# Side-chain replacements in a minibinder against a bacterial DUF1499 protein

The site on this bacterial DUF1499 domain-containing protein posed a mixed chemical problem. Exposed aromatic and aliphatic side chains, many on loops, lay among arginines, aspartates and backbone groups, so a binder had to cover greasy surface without leaving polar atoms buried and unpaired.

Target sequence: MCDTMTLWRNFLFVVFLTLPVAAPGAESEHMTKRFAPCPDSPNCVSSDATDPAHYTAPFALIIPARQAWPLVREAMKEIPRTEITNDTDFYLRAECTSLVFRFVDDLELELRAGDGIIAVRSASRTGYSDFGVNRRRVERLREALRSRGVVK

Starting design, a helical minibinder of 90 residues: MKEIEAEGNAFLASQEKLVEAFVAAGVTEEHKEIMYDNKRFFFNGLVKKIKAILGKGTKEEKKNVKKLLKKFEKKLGEFIKILNEAQAAQ

All structures and outcomes here were computed, not measured in an assay. Each variant was made from, and compared with, the best design so far. Replacements were always in the binder, and target residues are identified as such.

## The edge near target Arg81 and Arg140

Glutamate 30 to arginine, lysine 48 to glutamate and glutamate 61 to tryptophan were evaluated together, and the predicted effect on binding was favorable. On helix 2, Glu30 had only grazed target Leu99, whereas Arg30 packed against it despite the nearby positive charge of target Arg81. Positions 48 (helix 2) and 61 (helix 3) had no steady contact before or after. The binder also shifted on the target, and no single replacement could be credited. All three were carried forward.

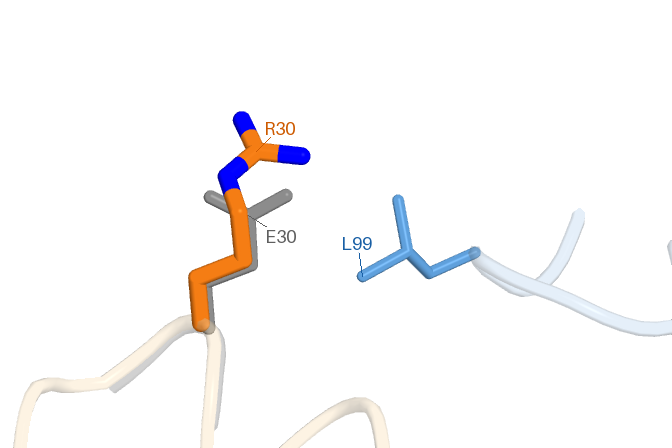
Glutamate 30 to arginine beside target Leu99, with the old side chain in gray, the new in orange and the target in blue. In every panel, a dashed line is a polar contact in that particular model; a bond that most other predictions lack is treated as absent in the text.

For glutamate 29 to arginine, predicted binding was weakened relative to the best design so far. A salt bridge from helix 2 to target Arg140 gave way to two neighboring positive charges, probably turning attraction into repulsion. Glu29 was retained.

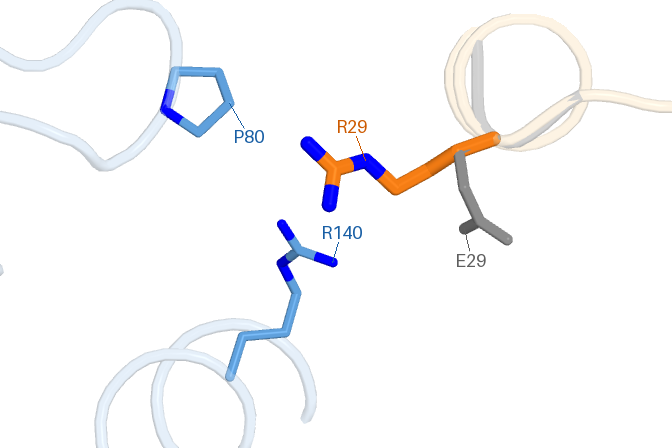
Glutamate 29 to arginine, with target Pro80 and Arg140.

## Helix 2 outside the contact face

With methionine 35 to isoleucine, the modelled complex seemed much more tightly bound. Neither side chain steadily touched the target, but elsewhere binder Glu33 gained packing against target Leu99, Val47 met target Tyr128, and Lys62 formed a salt bridge with target Asp40. The branched, less flexible isoleucine may have changed how the helices settled together. It was kept.

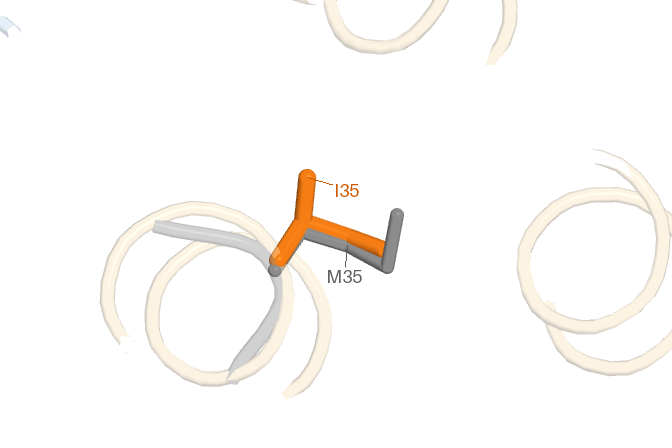
Methionine 35 to isoleucine, with no target residue close enough to draw.

Changing leucine 54 to tyrosine left predicted binding about the same. Neither residue engaged the target. Binder Trp61 gained contact with target Tyr128, while the Lys62 salt bridge and the packing of Leu69 against target Ser129 disappeared, perhaps an even trade. Leu54 stayed.

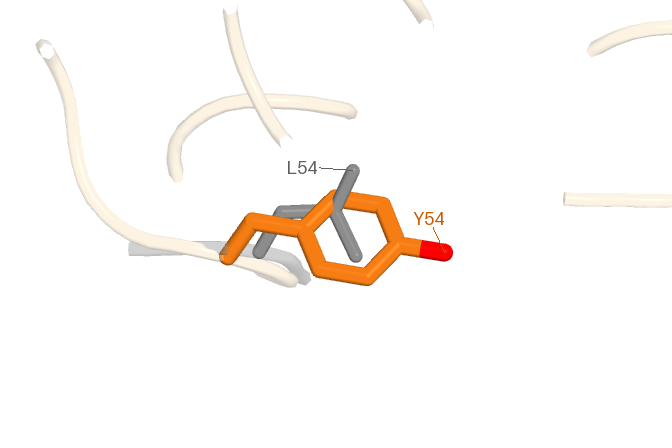
Leucine 54 to tyrosine, with no target residue within drawing range.

## The center of helix 2

The pair glutamate 29 to aspartate and arginine 40 to lysine was a large loss for predicted binding. Glu29 had by then only brushed target Arg140. Arg40, however, had lain against target Phe103 and Asp130, formed a salt bridge with target Asp105 and hydrogen-bonded to target Ser124. Lysine preserves the charge but lacks the flat guanidinium group that can serve several partners, a plausible cause that this pair did not isolate. The variant could not be placed reliably on the target and was dropped.

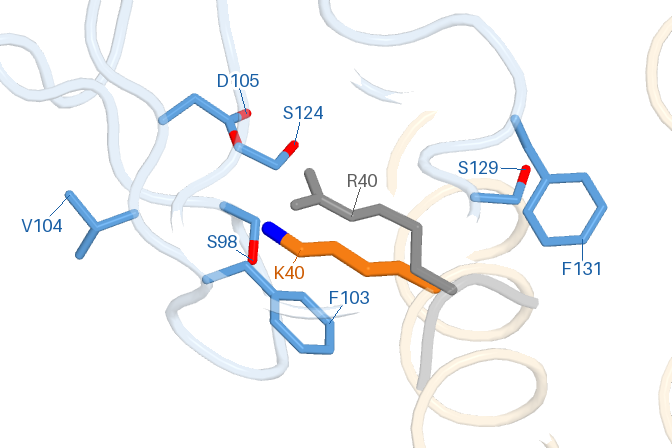
Arginine 40 to lysine, laid onto the earlier design's pose, with target residues including Phe103, Asp105 and Ser124.

Tyrosine 36 to glutamate, phenylalanine 41 to valine and asparagine 44 to tyrosine were assessed together, and the prediction was strongly unfavorable. Tyr36 had rested on target Arg136, and Phe41 on target Phe101 and Phe103. Asn44 had fitted against target Gly127 and hydrogen-bonded to the backbone of target Tyr128 and Ser129. Removing two rings and enlarging a compact amide probably spoiled this fit, although no dependable arrangement emerged to show how. None was kept.

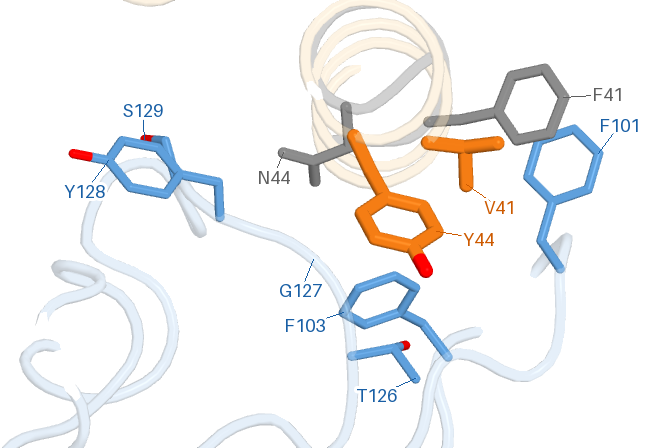
Asparagine 44 to tyrosine and phenylalanine 41 to valine, with target Phe101, Phe103 and Thr126 through Ser129.

For phenylalanine 41 to leucine with phenylalanine 43 to leucine, computed binding was greatly weakened. Phe41 had contacted target Phe101 and Phe103, and Phe43 target Ser129 and Phe131, whereas the variant's position on the target was uncertain. Because leucine is also hydrophobic, ring size or shape seemed to matter at one or both positions. Both phenylalanines stayed.

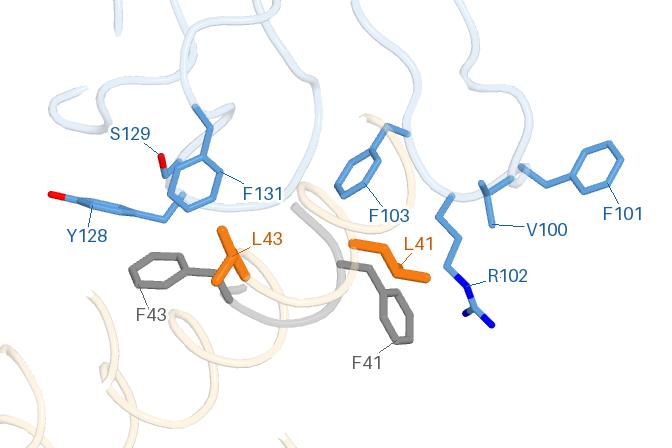
Phenylalanines 41 and 43 to leucine, with target residues including Phe101, Phe103, Ser129 and Phe131.

## The flanks at target Leu99 and Phe131

With glutamate 33 to proline, tyrosine 36 to phenylalanine and valine 65 to aspartate, the modelled complex seemed far more loosely bound. Position 33 lost its salt bridge to target Arg81, Phe36 only skimmed target Phe131 and Arg136, and position 65 on helix 3 left target Tyr128. The binder shifted and shed further contacts. Proline may have distorted helix 2, and aspartate is a poor substitute for a nonpolar contact, but these effects were not separable. The variant was discarded.

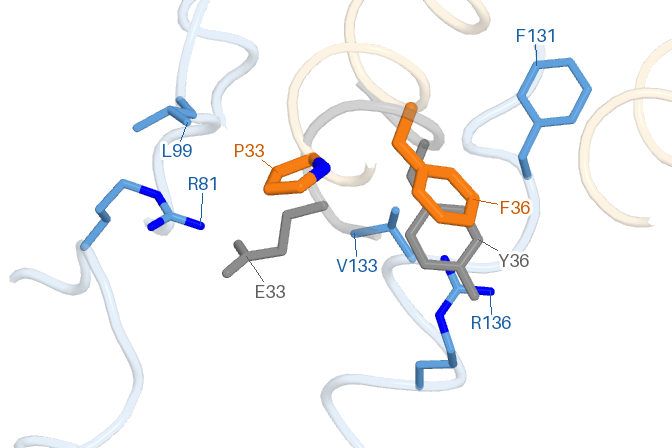
Tyrosine 36 to phenylalanine and glutamate 33 to proline, with target Arg81, Leu99, Phe131, Val133 and Arg136.

The next variant combined arginine 30 to glutamate, phenylalanine 42 to valine and lysine 67 to phenylalanine. The predicted outcome was essentially no change. Glu30 lay against target Leu99 as Arg30 had, suggesting that this contact did not depend on charge. Positions 42 (helix 2) and 67 (helix 3) remained without steady target partners. None was adopted.

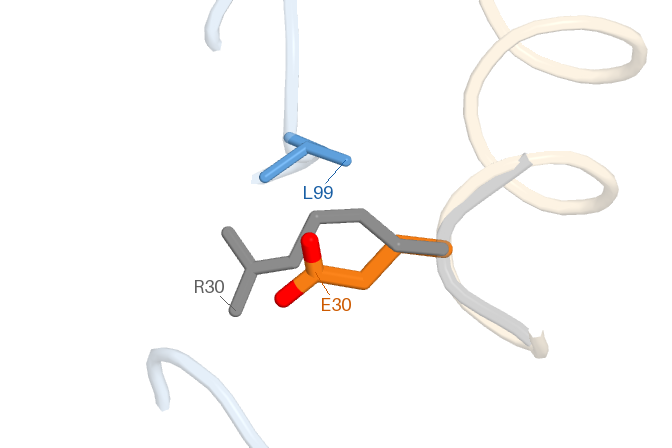
Arginine 30 to glutamate beside target Leu99.

Threonine 28 to aspartate with lysine 39 to phenylalanine was a gain for predicted binding. Position 28, in a loop, made no lasting contact in either form. On helix 2, Phe39 took over the packing of Lys39 against target Phe131, plausibly giving that ring a broader, uncharged partner, although Asp28 may also have contributed. Binder Trp61 gained contact with target Tyr128, and Lys62 lost its salt bridge. Both replacements were carried forward.

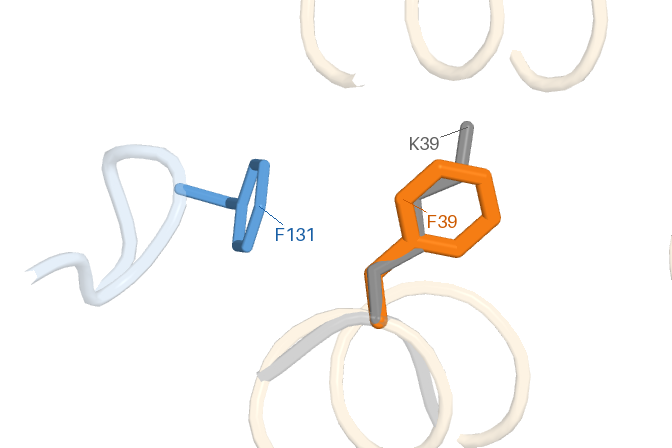
Lysine 39 to phenylalanine beside target Phe131.

Arginine 30 to leucine was evaluated alone, and the prediction was neutral. Leu30 scarcely reached target Leu99, against which arginine had packed, so that contact appeared to contribute little. Arg30 remained.

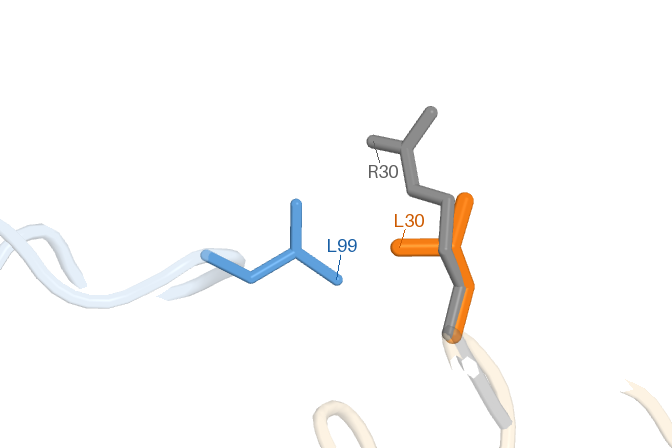
Arginine 30 to leucine beside target Leu99.

## Polar contacts along helix 2

For arginine 40 to tryptophan, predicted binding was weakened. Tryptophan still lay against target Phe103 and Asp130 and made a hydrogen bond to the backbone of target Ser129. However, the salt bridge to target Asp105 and the hydrogen bond to target Ser124 were gone. Packing apparently could not make up for these polar interactions, and Arg40 was retained.

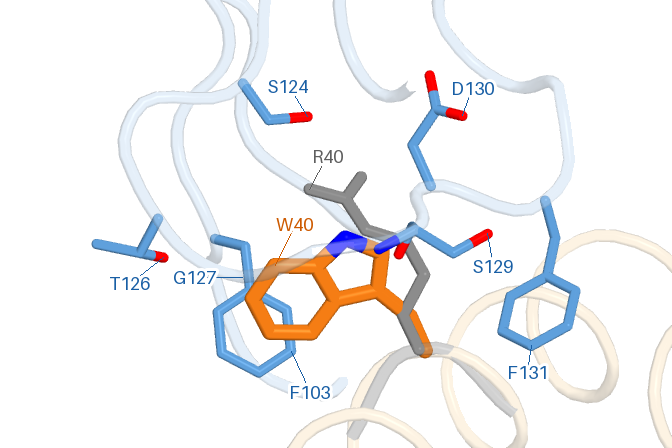
Arginine 40 to tryptophan, with target residues including Phe103, Ser124, Ser129 and Asp130.

With aspartate 37 to glycine and lysine 62 to proline, the computed complex seemed much more loosely bound. Asp37 had hydrogen-bonded to target Ser98 and the backbone of target Val100 and Phe101, while packing against the latter two and target Phe103. Glycine left only glancing contact. Position 62 had no steady target partner, but proline may have disturbed helix 3, where Trp61 and Val65 both lost target Tyr128. Either replacement could have been responsible, and neither was kept.

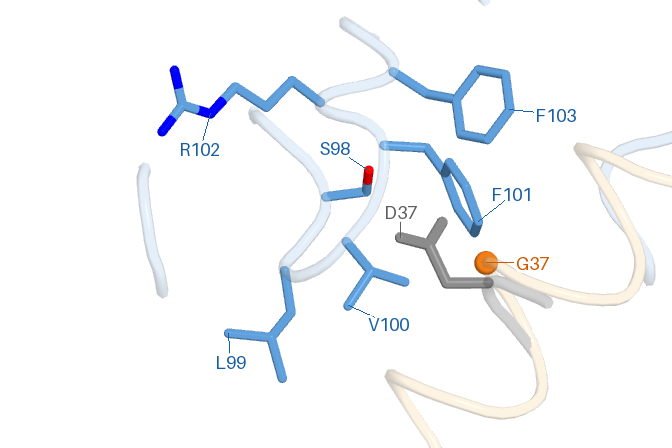
Aspartate 37 to glycine, with target Ser98 through Phe103.

Changing tyrosine 36 to isoleucine brought a decline in predicted binding. The ring had rested on target Arg136, whereas the shorter isoleucine only grazed that residue and target Asp130, Phe131 and Val133. Helix 3 gained contacts with target Ser129 and Phe131 but lost those with target Tyr128. Tyrosine's reach and flat face probably suited the arginine better, and Tyr36 stayed.

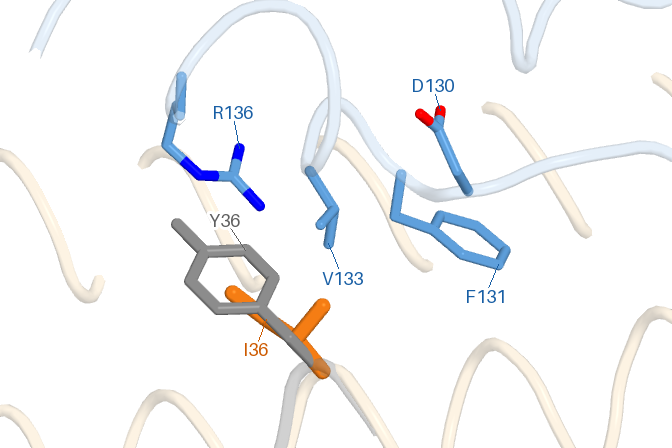
Tyrosine 36 to isoleucine, with target Asp130, Phe131, Val133 and Arg136.

Glutamate 33 to aspartate was a large loss for predicted binding. Asp33 kept the salt bridge to target Arg81 and added one to target Arg140, but no longer packed against target Leu99. The binder shifted, making new contacts through Ile34 and Asn38 while Trp61 and Val65 left target Tyr128. The shorter side chain may have satisfied its charged partners at the expense of the wider fit. Glu33 was retained.

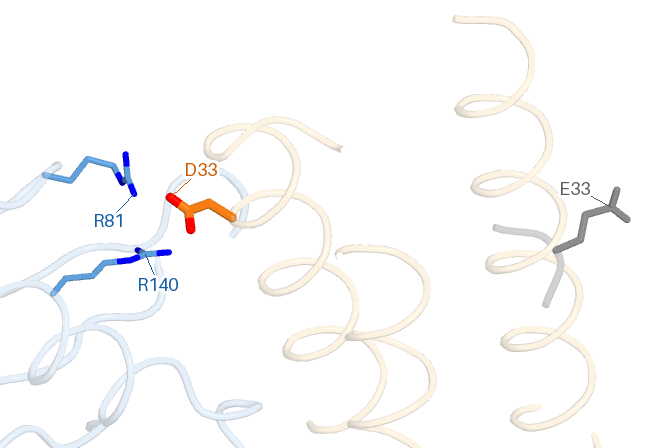
Glutamate 33 to aspartate, with the old binder laid onto the new pose beside target Arg81 and Arg140.

## Helix 1, behind the interface

Alanine 6 to glutamate was evaluated, and its predicted effect was neutral. Neither residue made steady contact with the target, which probably explained why the added charge mattered little. It was not adopted.

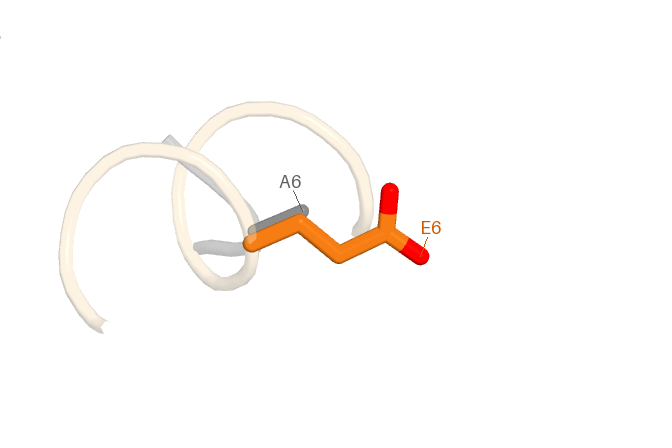
Alanine 6 to glutamate, with no target residue near enough to show.

## The interface as a whole

The best design overall carried Asp28, Arg30, Ile35, Phe39, Glu48 and Trp61. Its predicted binding was far better than that of the starting design, and its interface was modelled with confidence.

Final sequence: MKEIEAEGNAFLASQEKLVEAFVAAGVDERHKEIIYDNFRFFFNGLVEKIKAILGKGTKEWKKNVKKLLKKFEKKLGEFIKILNEAQAAQ

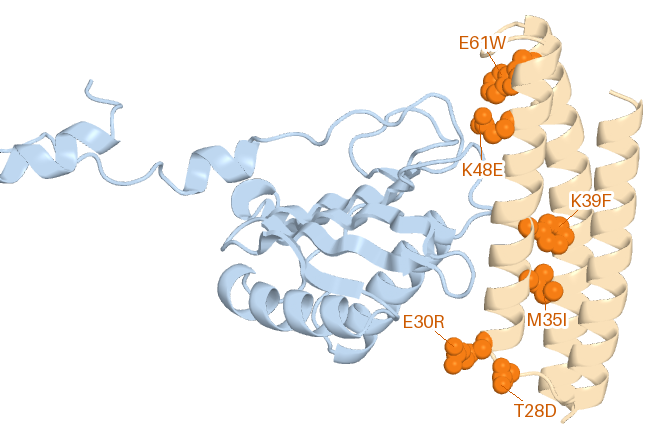
The final complex, with the target in pale blue, the binder in pale orange and side chains that differ from the start as orange spheres.

The predictions favored a helix 2 with closely matched polar side chains: glutamate at 33 for target Arg81 and Leu99, tyrosine at 36 for target Arg136, and arginine at 40 for target Asp105 and Ser124. Single replacements supported each. Combined replacements pointed less directly to aspartate at 37 and asparagine at 44 for the target's loop backbones, and to phenylalanines at 39, 41 and 43 for its aromatic patches. Helix 3 added mostly nonpolar cover over target Tyr128 and Phe131. Isoleucine was strongly favored over methionine at 35 despite having no steady target contact, whereas positions 6, 30 and 54 tolerated the replacements tried.

The predictions disfavored arginine at 29 beside target Arg140, as well as the variants that put proline or glycine into the contacting helices or removed the central rings. Preserving charge or hydrophobicity alone was not enough: at the main contacts, side-chain length and shape also appeared to matter.